The target was the Roadblock/LAMTOR2 domain-containing protein of archaeon MnTg01, possibly a single domain of it.

Target sequence: MKCETLVDKILDSDHHVRFAAIFDMSGNVKASKERKGIVRMVSSDKTKEWASLAVNAWKHREQLYPMIGEGQYVLAVYKNLKRITMPVGKDHLIYVTFDNDGGQEDIIRAVQNQKPGFGVPGLE

Starting nanobody, numbered sequentially rather than by an antibody scheme: QVQLVESGGGSVQAGGSLRLSCAASGSTSSINAYGWFRQAPGKEREGVAALKTSDGKAYYADSVKGRFTVSLDNAKNTVYLQMNSLKPEDTALYYCAARVGRSPFYVDARSMNYWGQGTQVTVSA

Here is the predicted structure of the unmutated complex.
């Protein structure tokens, strides 16, 4: 599955999703897309900065895995948006933002359902 | 409380240029973003460009990056959309819109508080 295809599937899974991206674990943006009809007011430099911050935060949590198991996702709730980060294999991180009126549990499930399954080819 | 009046629409051939204007009046100091939107027949209204009033920075939909430029003349309370290298798929009714209140990460049709009447842009092959 290509990163662009996964991004499209995530956006199509719930209309509250405003922006979806796939980062590699070096902080490179492999794919990103905003919901059709939206103008995203975030520069490409800021998007790269957000990618680096998200990846570094995820790497720090990996220190806990021997004790508590592998991380499944992180939900961050801010005054004006919600964000989910979620791994795809060992090499990629899903990054999704949505409106505060979006149901986070439904969106988390929808994102999980789009991931490549066990034994299915991963991201390219 | 805010009124928006677009002008500058018309017909051009592919590769041509047009400049749209949007004059804002009323309580304009409360506006935190201007946006340009377009709607082609049978399609949903979509964002084309946006400008934050706090710093004057402009943002664009991928389909128009490098071809369109949005700017603001604060003295005239007028926002412009310069459209270059026009394509037939740019044919649409173009709307100016303004947003008050929150600082946005993005704009879409649902988030805008005030709308102009629209100005037609037609690009022939």
């Amino acid at each position: 599955m290509k990163c662009e295809t996964l991004v499209d599937k995530i956006l199509d899974s719930d209309h509250h999703v405003r922006f979806a991206a796939i980062f590699d674990m070096s902080g490179n943006v492999k794919a990103s897309k905003e919901r059709k009809g939206i103008v995203r007011m975030v520069s490409s430099d800021k998007t790269k900065e957000w990618a680096s911050l998200a990846v570094n935060a995820w790497k720090h949590r990996e220190q806990l895995y021997p004790m508590i198991g592998e991380g499944q996702y992180v939900l961050a709730v801010y005054k004006n948006l919600k964000r989910i980060t979620m791994p795809v294999g060992k090499d990629h991180l899903i990054y999704v933002t949505f409106d505060n009126d979006g149901g986070q549990e439904d969106i988390i499930r929808a994102v999980q359902n789009q991931k490549p399954g066990f034994g299915v080819p991963g991201l390219e | 409380q805010v009124q928006l009046v677009e002008s500058g629409g018309g017909s051009v051939q592919a590769g041509g240029s047009l400049r749209l204007s949007c004059a804002a009046s009323g309580s304009t100091s409360s506006i935190n973003a201007y946006g340009w939107f377009r709607q082609a027949p049978g399609k949903e209204r979509e964002g084309v460009a946006a400008l934050k009033t706090s710093d004057g920075k402009a943002y664009y939909a991928d389909s128009v990056k490098g071809r369109f430029t949005v700017s603001l003349d604060n003295a005239k309370n007028t926002v412009y959309l310069q459209m270059n290298s026009l394509k037939p798929e740019d044919t649409a009714l173009y709307y100016c819109a303004a947003r008050v209140g929150r600082s946005p990460f993005y704009v879409d049709a649902r988030s805008m508080n005030y709308w102009g009447q629209g100005t037609q842009v037609t690009v022939s092959a």

All structures and binding outcomes here were computed, and none came from an experiment.

## Round 1

The variant with phenylalanine 105 to isoleucine and arginine 110 to lysine, both in CDR3, was predicted to bind about as well as the starting nanobody, which remained the parent sequence. Ile105 kept the backbone hydrogen bond to target Met41 but lost the ring's packing against target Val42, Trp50 and Leu81. Binder Tyr106 gained packing, perhaps compensating, and Lys110 preserved the salt bridge to target Asp99.

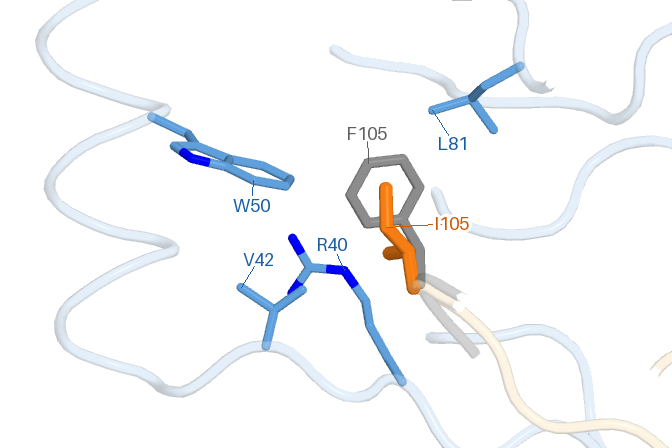
Phenylalanine 105 to isoleucine near target Val42, Trp50 and Leu81, with the old side chain gray, the new one orange and target residues blue. Each close-up shows one of several predicted models, with close polar atoms joined by dashes; a bond that most other predictions lack is treated as absent in the text.

## Round 2

With aspartate 108 to glutamate and arginine 110 to lysine, predicted binding improved, and the variant became the parent sequence. Asp108 had only rested against target Ile38, whereas glutamate, one carbon longer, also formed a salt bridge with target Arg18. Binder Tyr106 switched its hydrogen bond from target Arg18 to Thr97. Lys110 still paired with target Asp99, though near the positive Arg18. The new salt bridge was a plausible cause, but neither replacement was tested alone.

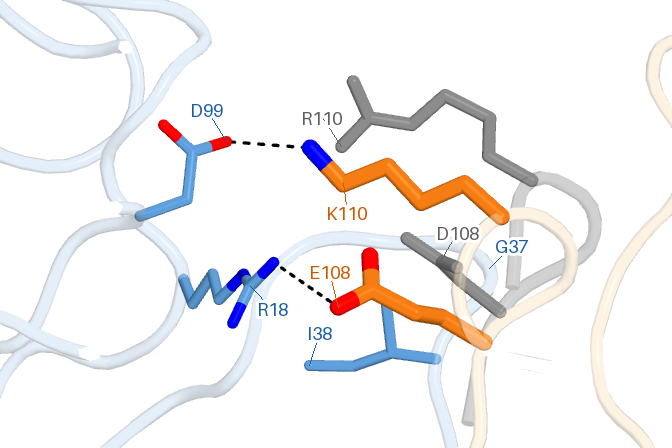
Aspartate 108 to glutamate and arginine 110 to lysine, with target Arg18, Ile38 and Asp99.

## Round 3

When tyrosine 59 to proline, arginine 102 to leucine and phenylalanine 105 to proline were introduced, predicted binding declined sharply. The variant could not be placed reliably on the target. In the parent, CDR2's Tyr59 had covered target Met41 and Val42, and CDR3's Arg102 had hydrogen bonded to target Asn80. Proline lacks an amide hydrogen, so it may also have disrupted the backbone pairing of binder position 105 with target Met41.

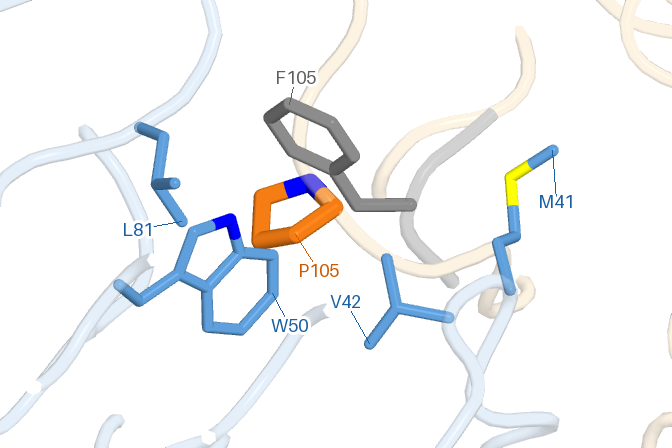
Phenylalanine 105 to proline, with target Met41, Val42, Trp50 and Leu81.

## Round 4

The computed verdict on tyrosine 59 to threonine with glutamate 108 to glutamine was greatly reduced binding. No dependable complex emerged. Threonine offered less surface than the ring that had lain on target Met41 and Val42, and neutral glutamine could not form the salt bridge to target Arg18. Either loss may have mattered.

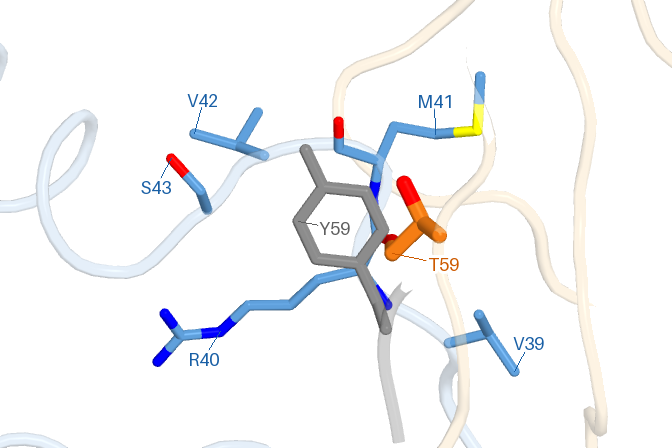
Tyrosine 59 to threonine beside the target stretch from Val39 to Ser43.

## Round 5

A variant with alanine 33 to tyrosine, alanine 50 to methionine and arginine 102 to glutamine was predicted to be a weaker binder than the parent. The larger residues in CDR1 and CDR2 reached only what the alanines had: target Met41 and, from position 50, Val39. Binder Lys52 lost its contact with target Met41, possibly through crowding, and Gln102 did not keep the hydrogen bond to target Asn80.

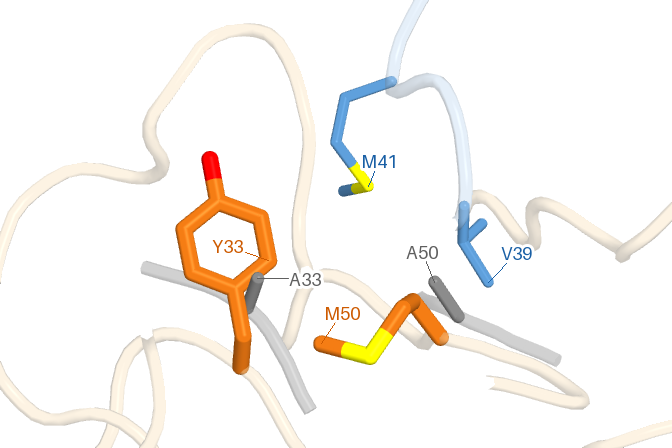
Alanine 50 to methionine and alanine 33 to tyrosine, with target Val39 and Met41.

## Round 6

Under alanine 33 to methionine and glutamate 108 to leucine, predicted binding was severely impaired. The binder's position was too uncertain to read contacts from. Leucine removed the charge that had paired with target Arg18, and methionine may have been too bulky where alanine had already touched target Met41.

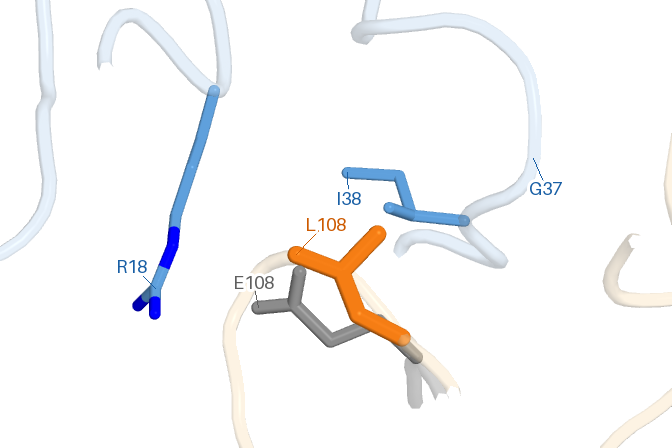
Glutamate 108 to leucine, overlaid on the parent's pose near target Arg18, Gly37 and Ile38.

## Round 7

When leucine 51 to valine and phenylalanine 105 to tryptophan entered the parent sequence, predicted binding declined. CDR2 position 51 only grazed target Met41 with either residue. Trp105 kept phenylalanine's backbone bond and its packing on target Val42, Trp50 and Leu81, so the contacts did not explain the decline.

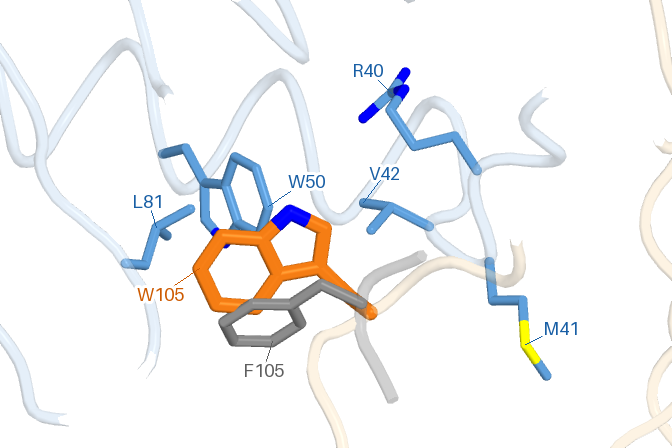
Phenylalanine 105 to tryptophan, with target Met41, Val42, Trp50 and Leu81.

## Round 8

For arginine 102 to tryptophan with valine 107 to methionine, the prediction was much weaker binding. No trustworthy pose was obtained. Arg102 had hydrogen bonded to target Asn80, while Val107 had paired its backbone with target Val39 and packed on Met41. Valine's branched side chain favors an extended backbone, which methionine may have supported less well.

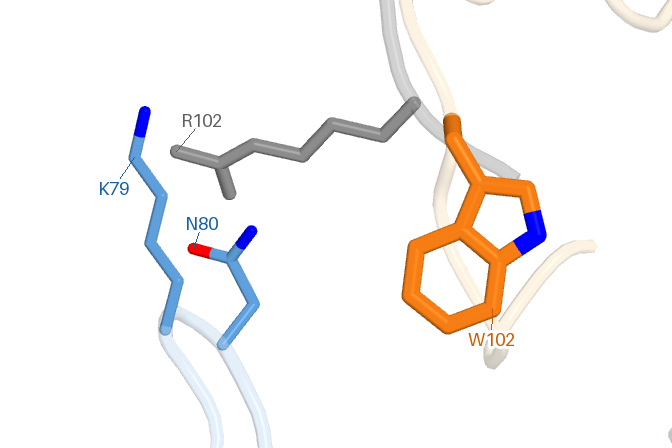
Arginine 102 to tryptophan, overlaid on the parent's pose beside target Lys79 and Asn80.

## Round 9

The variant combining arginine 102 to phenylalanine, phenylalanine 105 to leucine and tyrosine 106 to phenylalanine was modelled as a far weaker binder. Its placement was uncertain. Tyr106 had nestled among target Arg18, Phe19, Ile38, Arg40 and Leu81 while hydrogen bonding to Thr97. Phenylalanine side chains could make neither that bond nor the one from binder position 102 to target Asn80, and Leu105 removed a ring from the hydrophobic patch at target Trp50.

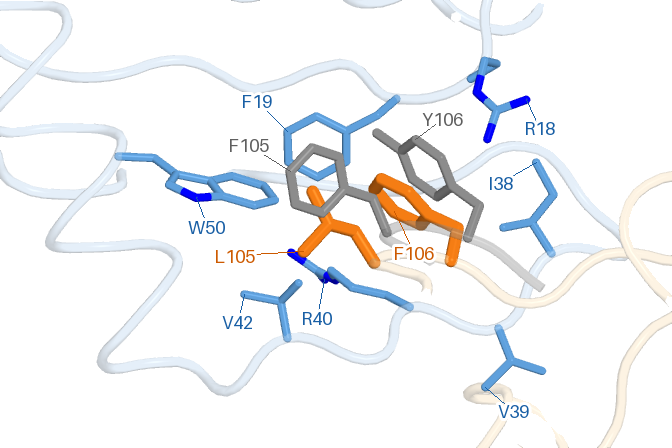
Tyrosine 106 to phenylalanine and phenylalanine 105 to leucine, with target Arg18, Phe19, Ile38, Val42 and Trp50.

## Round 10

With glycine 101 to asparagine, serine 103 to glutamine and proline 104 to tyrosine, predicted binding improved greatly, and this variant became the parent sequence. Ser103 had made no lasting contact, whereas Gln103 formed a hydrogen bond involving backbone with target Asn80. Pro104 had touched target Met41, and Tyr104 instead packed on target Asn80 and Leu81. Position 101 had no consistent contact before or after. Together the replacements appeared to extend CDR3's hold around target Asn80, though their shares were not separated.

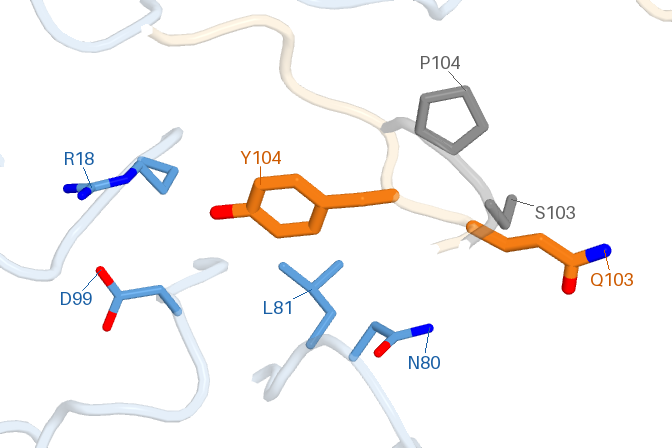
Proline 104 to tyrosine and serine 103 to glutamine near target Asn80 and Leu81, with the old binder overlaid on the new pose.

## Round 11

When tyrosine 59 to phenylalanine, tyrosine 104 to asparagine and tyrosine 106 to aspartate were introduced, predicted binding fell steeply. Phe59 lost tyrosine's contact with target Arg40, and Asn104 let go of target Asn80 and Leu81. Asp106 gained a salt bridge to target Arg18 but gave up target Phe19, Leu81 and Thr97. One charge pair apparently could not make up for so much packing.

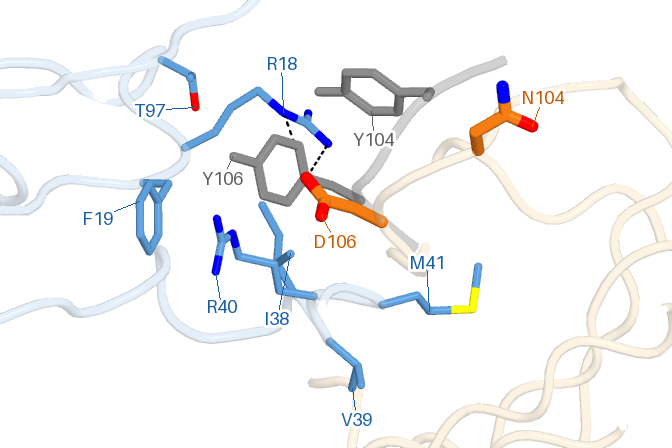
Tyrosine 106 to aspartate and tyrosine 104 to asparagine, with target Arg18, Phe19, Ile38, Arg40 and Thr97.

## Round 12

The computed verdict on valine 107 to alanine with glutamate 108 to phenylalanine was much weaker binding. Ala107 kept valine's contacts with target Val39 and Met41. Phe108 still lay against target Arg18 and Ile38 but could not form the salt bridge, suggesting that packing there did not substitute for charge. Binder Ala33 and Ala50 also each lost a contact.

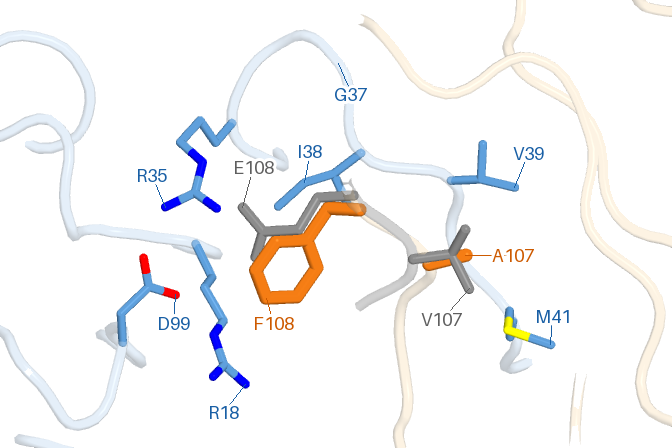
Glutamate 108 to phenylalanine and valine 107 to alanine, with target Arg18, Ile38, Val39 and Met41.

## Round 13

A variant carrying lysine 52 to asparagine, tyrosine 59 to histidine and glutamine 103 to leucine was predicted to bind far more weakly than the parent. The shorter Asn52 only brushed target Met41, where lysine had packed, although His59 kept tyrosine's partners. Leu103 lost the hydrogen bond to target Asn80, and binder Tyr104 slipped off target Leu81. These scattered losses may have added up.

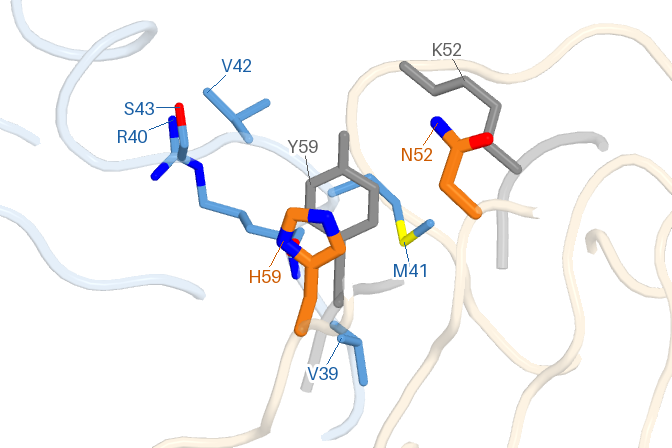
Tyrosine 59 to histidine and lysine 52 to asparagine along target Val39 to Ser43.

## Round 14

Under phenylalanine 105 to aspartate, tyrosine 106 to asparagine and lysine 110 to isoleucine, predicted binding was impaired. Asp105 traded its backbone bond and hydrophobic packing for a salt bridge to target Arg18. Asn106 left target Phe19 and Thr97 and hydrogen bonded to the backbone of target Met41 and Val42. Ile110 merely touched target Asp99, where lysine had bridged to Asp99 and Asp101. The new polar contacts seemed to compensate only in part.

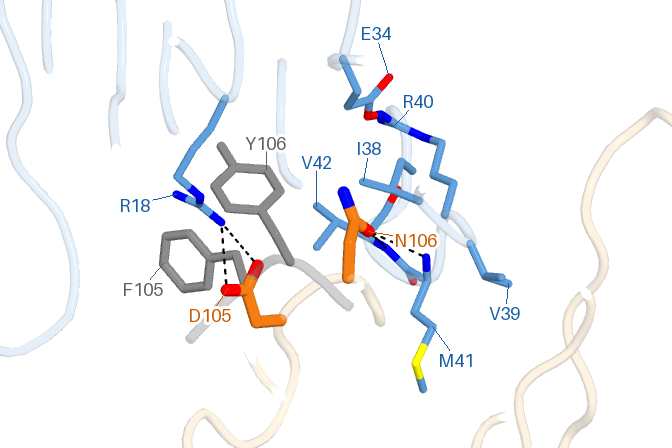
Tyrosine 106 to asparagine and phenylalanine 105 to aspartate, with target Arg18, Arg40, Met41 and Val42.

## Round 15

When tyrosine 59 to tryptophan and phenylalanine 105 to methionine were introduced, predicted binding dropped heavily. Both new residues kept their predecessors' partners. Binder Ala33 lost target Met41 and binder Tyr106 lost target Leu81, while binder Tyr104 gained contacts with target Arg18. These modest shifts did not account for so large a drop.

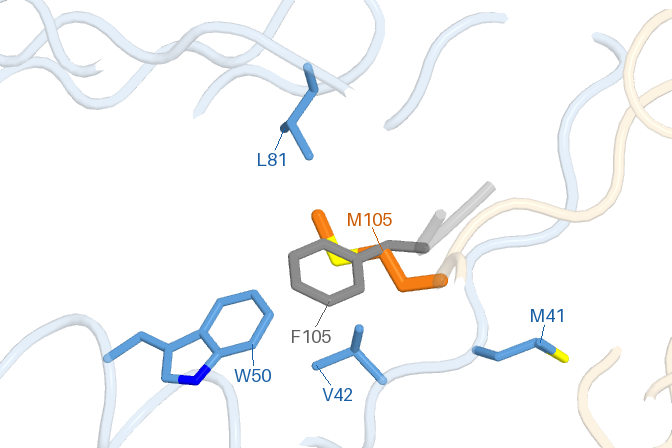
Phenylalanine 105 to methionine, with target Met41, Val42, Trp50 and Leu81.

## Round 16

For tyrosine 59 to glutamine with tyrosine 104 to aspartate, the prediction was reduced binding. Gln59 kept target Arg40 and Met41 but no longer reached Val42. Asp104 abandoned target Asn80 and Leu81 for a salt bridge with Arg18, which again appeared insufficient to offset lost aromatic packing.

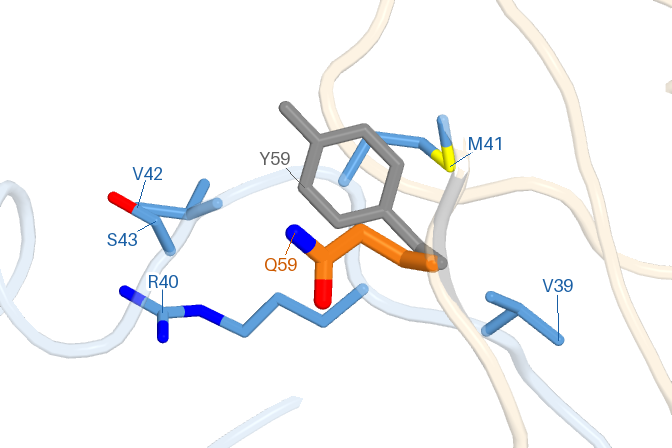
Tyrosine 59 to glutamine beside target Arg40, Met41 and Val42.

## Round 17

The variant with tyrosine 59 to serine and tyrosine 106 to phenylalanine was predicted to be much the weaker binder. It had no reliable placement. Serine removed the ring that had spanned target Arg40 to Val42, and phenylalanine lacked the hydroxyl that had bonded to target Thr97. Their effects could not be separated.

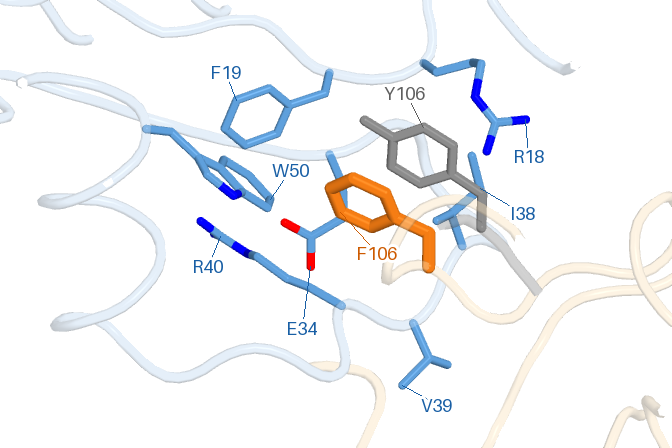
Tyrosine 106 to phenylalanine, with target Arg18, Phe19, Ile38 and Arg40.

## What the predictions favored

The best design came from round 10 and was predicted to bind far better than the start, with a confidently modelled interface. It carried Asn101, Gln103, Tyr104, Glu108 and Lys110, all in CDR3.

Final sequence: QVQLVESGGGSVQAGGSLRLSCAASGSTSSINAYGWFRQAPGKEREGVAALKTSDGKAYYADSVKGRFTVSLDNAKNTVYLQMNSLKPEDTALYYCAARVNRQYFYVEAKSMNYWGQGTQVTVSA

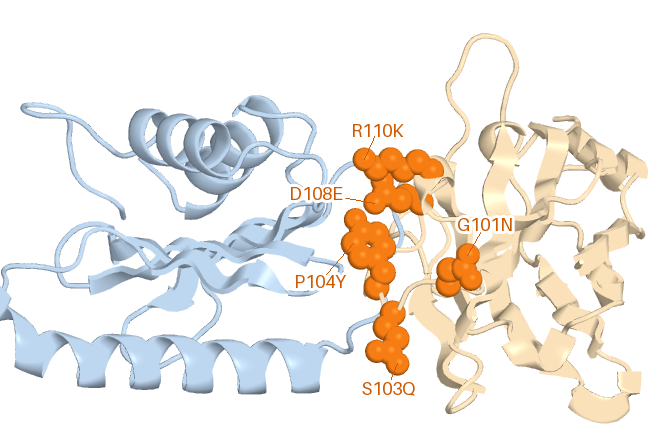
The final complex, with the target pale blue, the binder pale orange and side chains that differ from the start as orange spheres.

The predictions favored a binder built around the target's Gly37 to Val42 loop. Binder Gly47, Val107 and Phe105 paired backbone to backbone with target Gly37, Val39 and Met41, respectively. Small alanines at binder positions 33 and 50, together with Lys52 and Tyr59, surrounded target Met41.

Aromatic side chains suited binder positions 104 to 106: tyrosine on target Asn80 and Leu81, phenylalanine on target Val42, Trp50 and Leu81, and tyrosine beside target Phe19 with its hydroxyl on Thr97. Isoleucine was tolerated at 105 in one early variant. Polar Arg102 and Gln103 met target Asn80, an acid at binder 108 matched target Arg18, and a base at binder 110 matched target Asp99 and Asp101.

The predictions argued against enlarging the two alanines, neutralizing Glu108, replacing Tyr59, Arg102 or Tyr106, and trading CDR3 rings for aspartates that paired with target Arg18. Every round changed several residues, so these preferences were inferred from combinations.